Substitutions in a nanobody against an Rhs element Vgr protein

Target, an Rhs element Vgr protein from Cytophagales (possibly a single domain): MEVGPGSTLILSEQAKKKPALYIGPGAQLVVKKGGTLELQPHTKVTIAGQLIVEEGAHFDRSPLAEVQQLGTDKLRAK

Starting nanobody, numbered sequentially along the chain: QVQLVESGGGSVQAGGSLRLSCAASGSGYIIENMGWYRQAPGKQRELVAAILSSGRTGYADFVKGRFTISRDNAKNTVYLQMNSLKPEDTAVYYCKAEEYPGRGILRLLSYWGQGTQVTVSS

All structures and binding effects described here were predicted by computation, not measured.

1. Nanobody leucine 52, in CDR2, lay against target Arg61 and Pro63 and was changed to isoleucine. Binding was predicted to stay about the same, so the starting design remained the parent sequence. Ile52 kept only the Pro63 contact, which apparently sufficed.

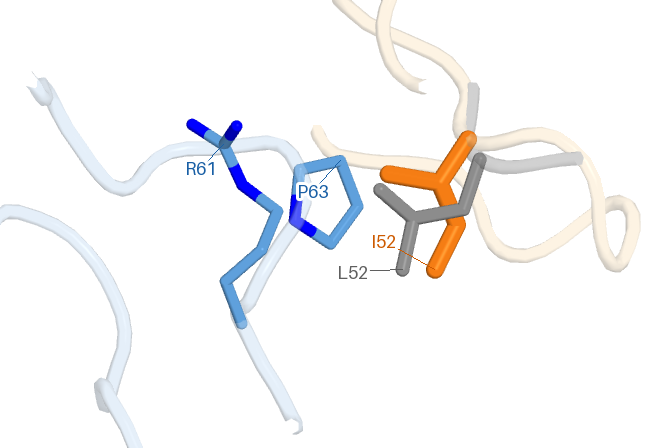
Leucine 52 to isoleucine near target Arg61 and Pro63, with the old side chain gray, the new one orange and target residues blue. Here and below, any dashes link polar atoms that lie close in one sampled model; a bond that most other predictions lack is treated as absent in the text.

2. Three CDR3 substitutions came together: glutamate 98 to glycine, tyrosine 100 to serine and isoleucine 105 to proline. Glu98 had formed a salt bridge with target Arg61, Tyr100 had hydrogen-bonded to that arginine and touched Phe59, and Ile105 had met target Ile52. The variant was predicted to weaken binding greatly and was discarded. No reliable pose emerged, plausibly because polar and hydrophobic contacts were removed at once.

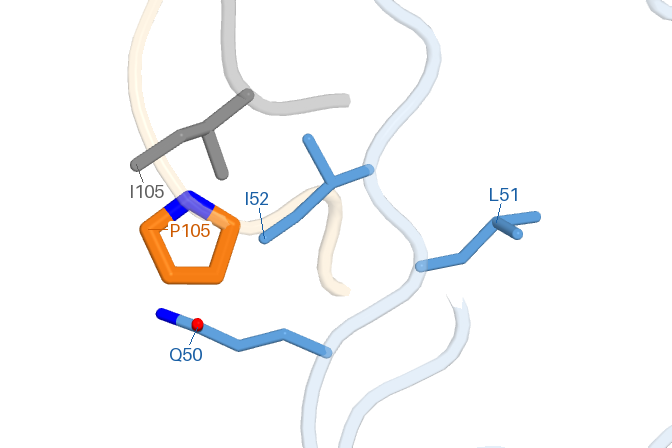
Isoleucine 105 to proline, overlaid on the parent pose near target Gln50, Leu51 and Ile52.

3. Arginine 56, resting on target Pro63, became lysine, and serine 110, without a steady contact, became aspartate. Expected affinity hardly changed, and the parent sequence stood. Lys56 offered Pro63 a similarly long side chain, Asp110 found no lasting partner, and Gly104 gained a backbone hydrogen bond to target Val53.

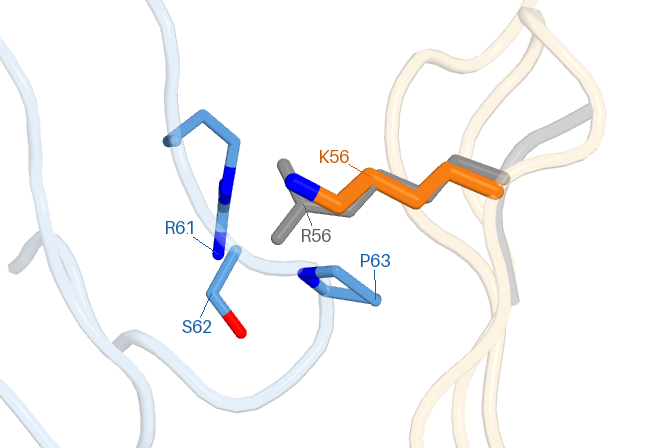
Arginine 56 to lysine beside target Arg61, Ser62 and Pro63.

4. Leucine 52 to proline was paired with leucine 106 to lysine; the leucines had touched target Arg61 and Pro63, and target Val53, respectively. The pair was expected to reduce affinity and was dropped. The pose became uncertain, perhaps because proline strained CDR2 or lysine placed a charge against a hydrophobic surface.

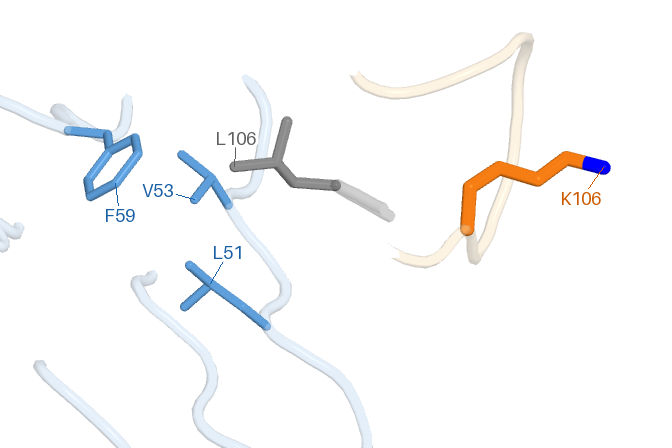
Leucine 106 to lysine, overlaid on the parent pose near target Leu51, Val53 and Phe59.

5. Glycine 58, which grazed target Pro63 and Leu64, was replaced by proline. A large loss of affinity was predicted, and glycine stayed. No dependable pose was found, suggesting that this CDR2 position needed glycine's small size or backbone freedom.

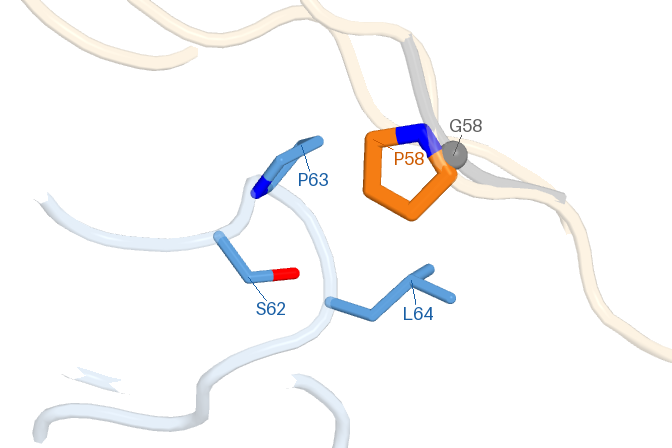
Glycine 58 to proline, overlaid on the parent pose near target Ser62, Pro63 and Leu64.

6. Asparagine 33 to leucine, in CDR1, accompanied leucine 52 to phenylalanine. Both old residues had touched target Arg61; Asn33 had also hydrogen-bonded to the Pro63 backbone, and Leu52 had lain against that proline. Predicted binding was essentially unchanged, and neither substitution was kept. In a shifted pose, Phe52 covered target Arg61, Ser62 and Pro63, while Leu33 only brushed Arg61 and Leu106 left target Val53. Gains and losses may have cancelled.

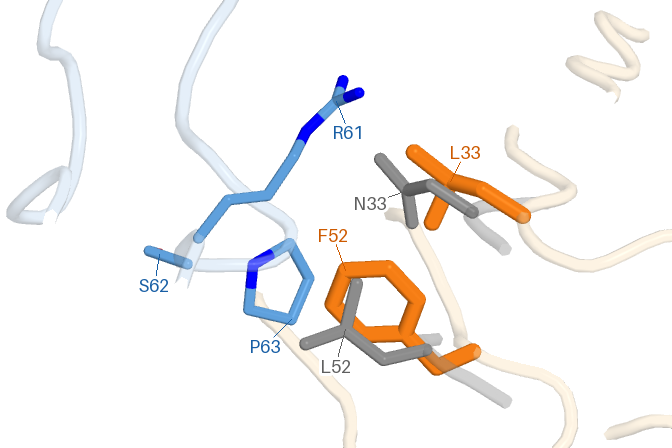
Leucine 52 to phenylalanine and asparagine 33 to leucine around target Arg61, Ser62 and Pro63.

7. Tyrosine 59, in light contact with target Leu64, was changed to leucine. This was predicted to strengthen binding, and the variant became the parent sequence. Leu59 itself touched just as lightly, so local contacts did not explain the gain. In CDR3, Gly104 and Leu108 gained backbone hydrogen bonds to target Val53 and Thr72, and Ser110 met target Asp73, although Leu106 lost its Val53 contact.

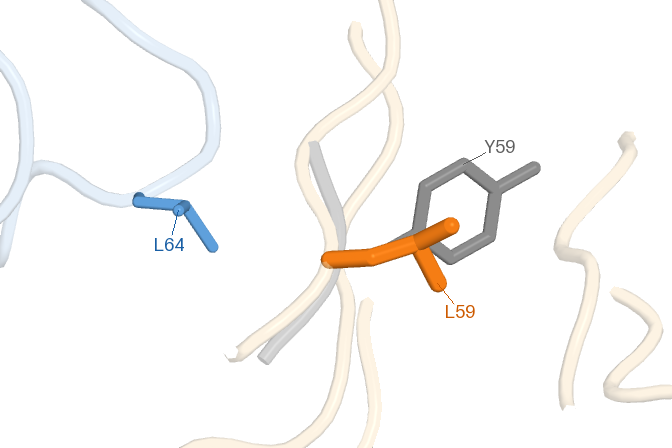
Tyrosine 59 to leucine beside target Leu64.

8. The next variant combined alanine 50 to isoleucine, isoleucine 105 to tyrosine and serine 110 to glutamine. Ala50 had touched target Pro63, Ile105 had touched target Ile52, and Ser110 had hydrogen-bonded to target Asp73 and the Lys74 backbone. Affinity was expected to fall sharply, and the variant was rejected. It had no trustworthy pose; any of the larger side chains might have crowded the interface.

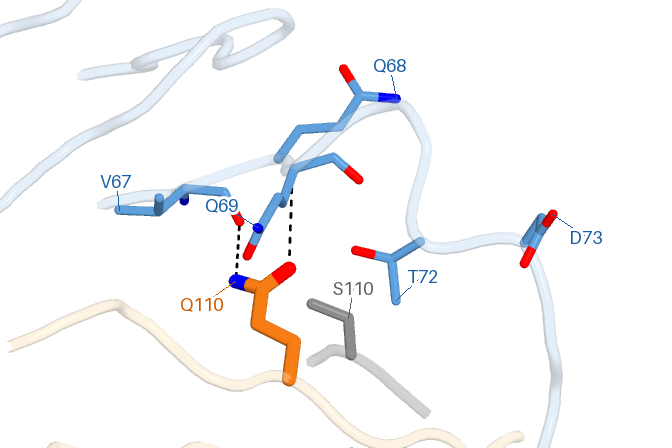
Serine 110 to glutamine near target Gln69, Thr72 and Asp73.

9. Alanine 50, against target Pro63, was changed on its own to valine. The substitution was predicted to weaken binding severely and was not retained. Again the pose was uncertain, implying little room for a branched side chain there. Crowding at this position might also account for variant 8.

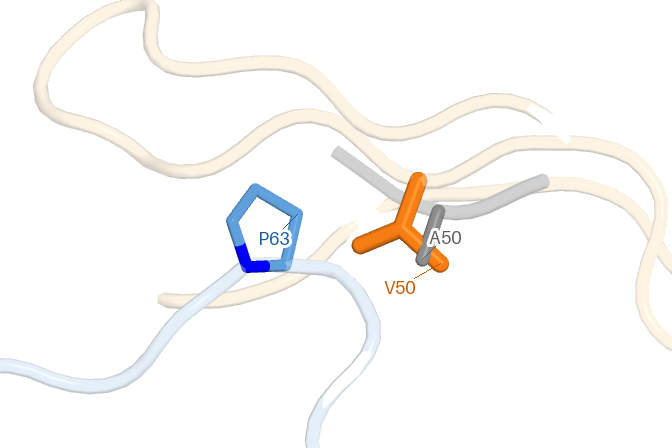
Alanine 50 to valine next to target Pro63.

10. Alanine 50 to arginine was tried with glycine 104 to tyrosine and leucine 106 to phenylalanine. Ala50 had touched target Pro63, the backbones of Gly104 and Leu106 had bonded to target Val53 and Leu51, and the Leu106 side chain had met target Leu51 and Phe59. The set was expected to reduce affinity and was abandoned. Arg50 formed a salt bridge with target Glu66, Tyr104 hydrogen-bonded to target Glu55, and Phe106 additionally reached target Ile47 and Val67. However, Arg50 sat near the like-charged target Arg61, and Asn33, Ser110 and Trp112 lost hydrogen bonds to the target backbone. These costs probably outweighed the new contacts.

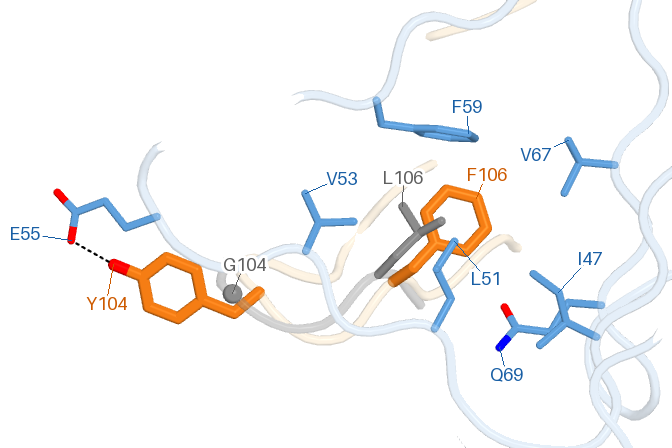
Leucine 106 to phenylalanine and glycine 104 to tyrosine among target Ile47, Leu51, Val53, Glu55, Phe59 and Val67.

11. Leucine 52, still against target Arg61 and Pro63, became asparagine. Weaker binding was predicted, so leucine remained. Asn52 scarcely reached either residue, and Trp112 lost its backbone bond to target Lys74. Given the tolerance of isoleucine and phenylalanine, the site seemed to prefer a sizeable hydrophobic side chain.

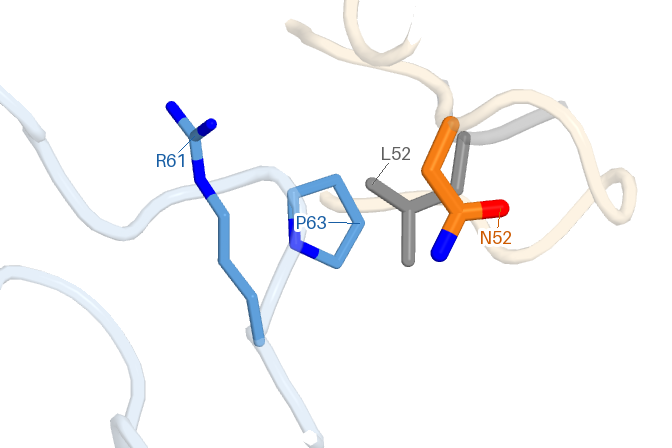
Leucine 52 to asparagine near target Arg61 and Pro63.

12. Asparagine 33 to leucine returned, now with leucine 108 to isoleucine. Asn33 had engaged target Arg61 and the Pro63 backbone; Leu108 had touched target Val67 and made backbone hydrogen bonds to Gln69 and Thr72. The pair was expected to enhance affinity and entered the parent sequence. Leu33 traded a hydrogen bond for nonpolar contact with target Pro63, while Ile108 kept the Val67 and Gln69 interactions. Better packing at either site could have been responsible.

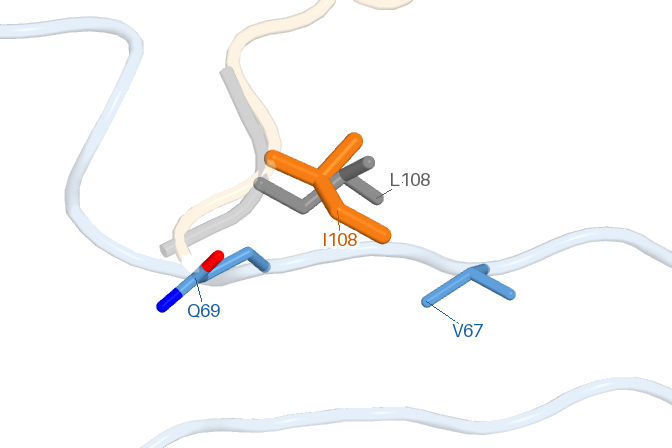
Leucine 108 to isoleucine beside target Val67 and Gln69.

13. Glycine 28 to lysine, glycine 104 to threonine and tyrosine 111 to isoleucine were introduced together. Gly28 had no steady contact, Gly104 had bonded to the target Val53 backbone, and Tyr111 had brushed target Arg76. The variant was predicted to strengthen binding, and all three substitutions were carried forward. Thr104 kept the backbone bond, while Lys28 and Ile111 made no lasting contact. Arg56 gained a hydrogen bond to the target Arg61 backbone as Leu52 left that residue. Threonine favors extended backbones and may have steadied CDR3, but its effect was not isolated.

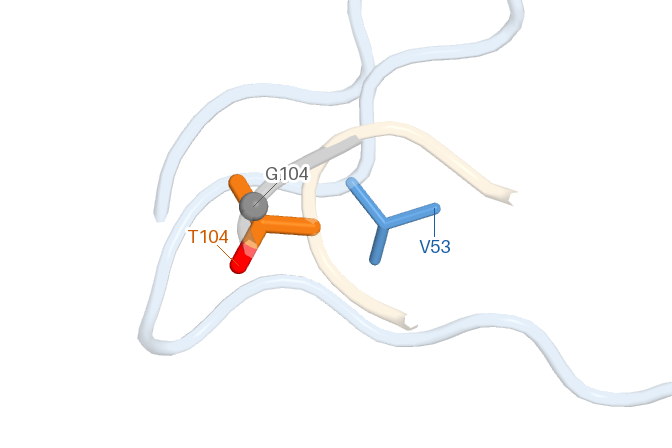
Glycine 104 to threonine alongside target Val53.

14. Glycine 58, just touching target Pro63 and Leu64, was changed to alanine. This was expected to reduce affinity greatly, and the parent sequence was kept. Ala58 pressed against both residues, and Leu52 regained target Arg61, so more contact was no advantage. As with proline, lost space or backbone freedom was the likely cause.

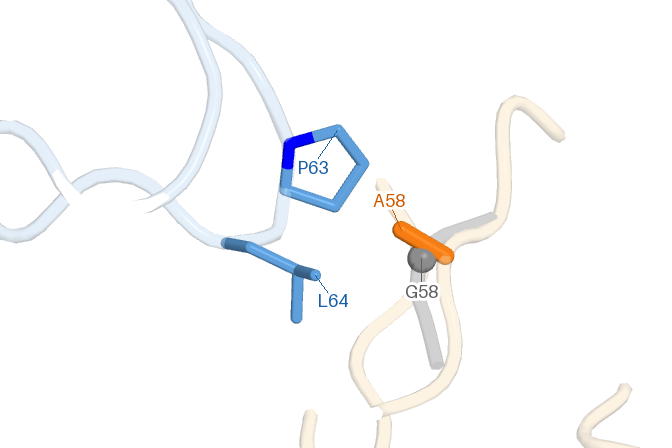
Glycine 58 to alanine against target Pro63 and Leu64.

15. Two reversions, leucine 59 to tyrosine and isoleucine 111 to tyrosine, joined serine 110 to alanine. Leu59 had grazed target Leu64, Ser110 had grazed target Asp73 and Lys74, and Ile111 had no steady partner. Little change in binding was predicted, and the parent sequence stayed. Tyr59 brushed Leu64, while the other two made no lasting contact. The earlier benefit of Leu59 may therefore have depended on the surrounding sequence.

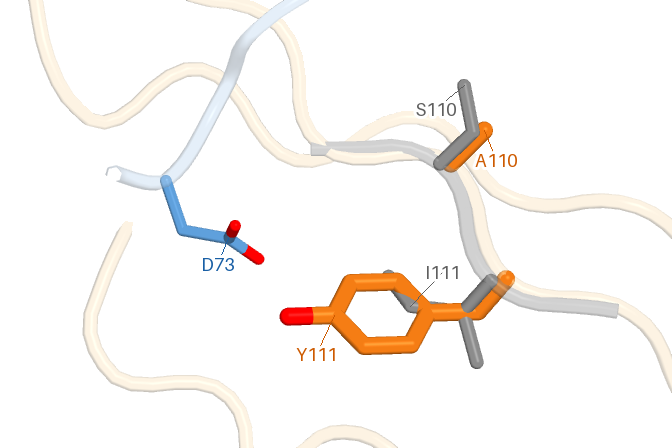
Serine 110 to alanine and isoleucine 111 to tyrosine near target Asp73.

16. Leucine 33 to isoleucine and leucine 106 to isoleucine were combined with alanine 50 to methionine. Leu33 had touched target Arg61 and Pro63, Ala50 had touched Pro63, and the Leu106 side chain had met target Leu51 and Phe59. The combination was predicted to weaken binding markedly and was set aside. Ile33 lost Pro63, Ile106 exchanged Phe59 for target Val53, and Arg56 lost its bond to the Arg61 backbone. Met50 still touched Pro63 but may have been too bulky.

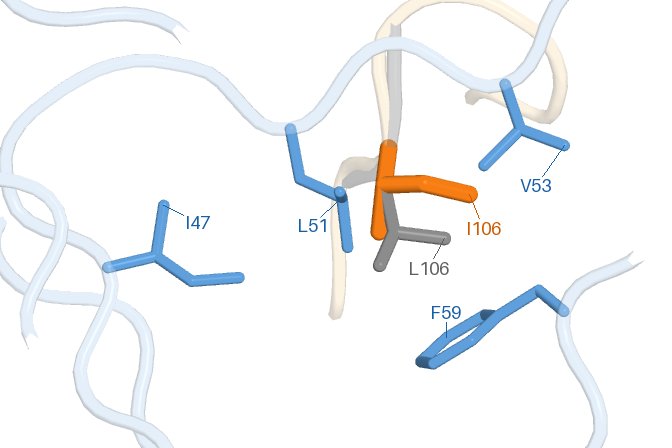
Leucine 106 to isoleucine among target Ile47, Leu51, Val53 and Phe59.

17. The same two leucines, 33 and 106, were changed to isoleucine alongside tyrosine 100 to aspartate; Tyr100 had hydrogen-bonded to target Arg61. Lower affinity was expected, and the variant was not kept. Despite its complementary charge, Asp100 made no steady contact, perhaps being too short. Ile33 again lost target Pro63, and Ile106 lost target Phe59 and a backbone bond to Gln69, so the cause could not be narrowed to one substitution.

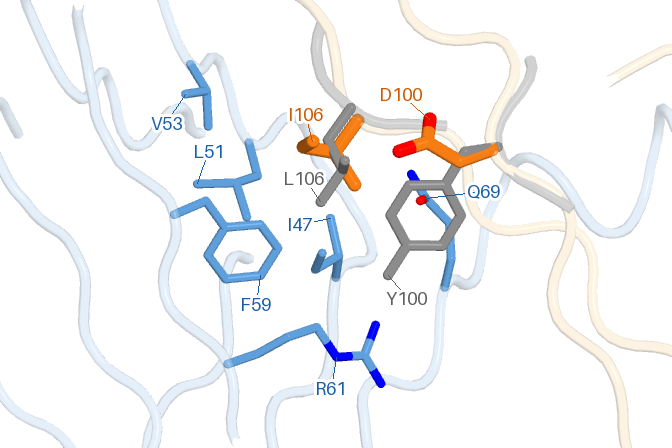
Leucine 106 to isoleucine and tyrosine 100 to aspartate near target Leu51, Val53, Phe59, Arg61 and Gln69.

18. Alanine 50, in contact with target Pro63, became tyrosine. Binding was predicted to weaken greatly, and alanine was retained. No reliable pose was obtained, consistent with a space too tight for an aromatic ring.

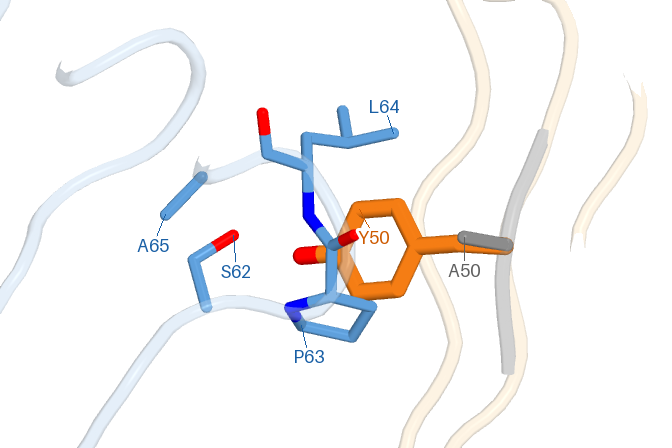
Alanine 50 to tyrosine, overlaid on the parent pose near target Ser62, Pro63, Leu64 and Ala65.

19. Isoleucine 105, now lying against target Gln50, was shortened to valine. Expected affinity was about equal, leaving the parent sequence in place. Val105 preserved the contact, suggesting that the extra carbon mattered little, although Ile108 lost a backbone bond to target Thr72.

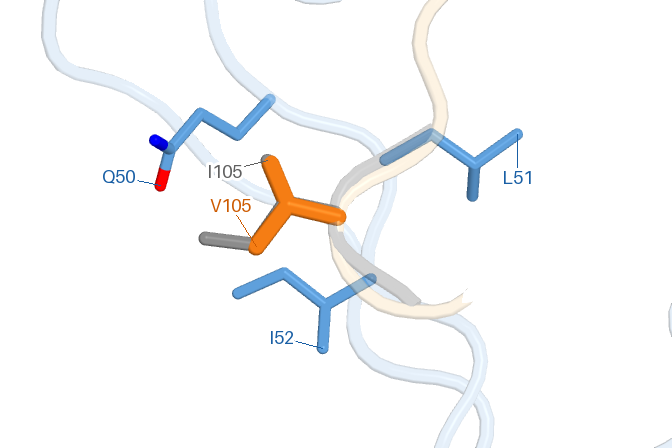
Isoleucine 105 to valine near target Gln50, Leu51 and Ile52.

The best design was variant 13, carrying Lys28, Leu33, Leu59, Thr104, Ile108 and Ile111. It was predicted to bind far more strongly than the starting nanobody, with a confidently modelled interface.

Final sequence: QVQLVESGGGSVQAGGSLRLSCAASGSKYIIELMGWYRQAPGKQRELVAAILSSGRTGLADFVKGRFTISRDNAKNTVYLQMNSLKPEDTAVYYCKAEEYPGRTILRILSIWGQGTQVTVSS

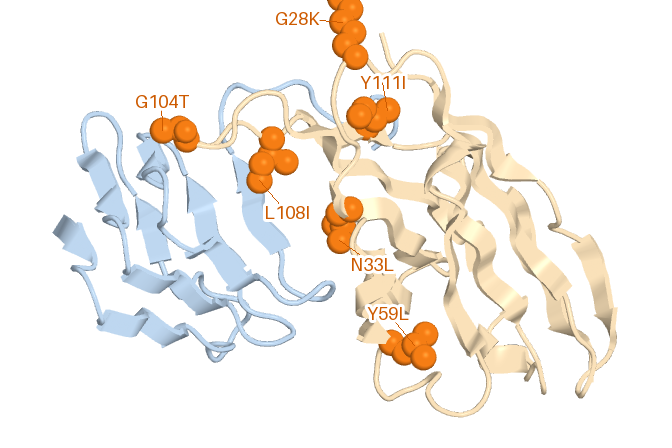
The final complex, with the target pale blue, the nanobody pale orange and side chains that differ from the start as orange spheres.

The predictions favored a close fit around the target's Pro63 and Leu64 loop, with hydrophobic nanobody residues at 33, 47 and 52, alanine at 50 and glycine at 58. They also favored keeping Glu98 and Tyr100 as polar partners for target Arg61, and a long basic residue at 56, where arginine reached target Asp60.

In CDR3, the favored design made backbone hydrogen bonds from positions 104, 106 and 108 to target Val53, Leu51, Gln69 and Thr72. Aliphatic side chains completed the fit: isoleucine or valine at 105 against target Gln50, leucine at 106 against Leu51 and Phe59, and isoleucine at 108 against Val67.

The predictions argued most clearly against enlarging positions 50 or 58, or placing a small polar residue at 52. Replacing Glu98, Tyr100 or Leu106 also looked unfavorable, although those substitutions were only tried in combinations.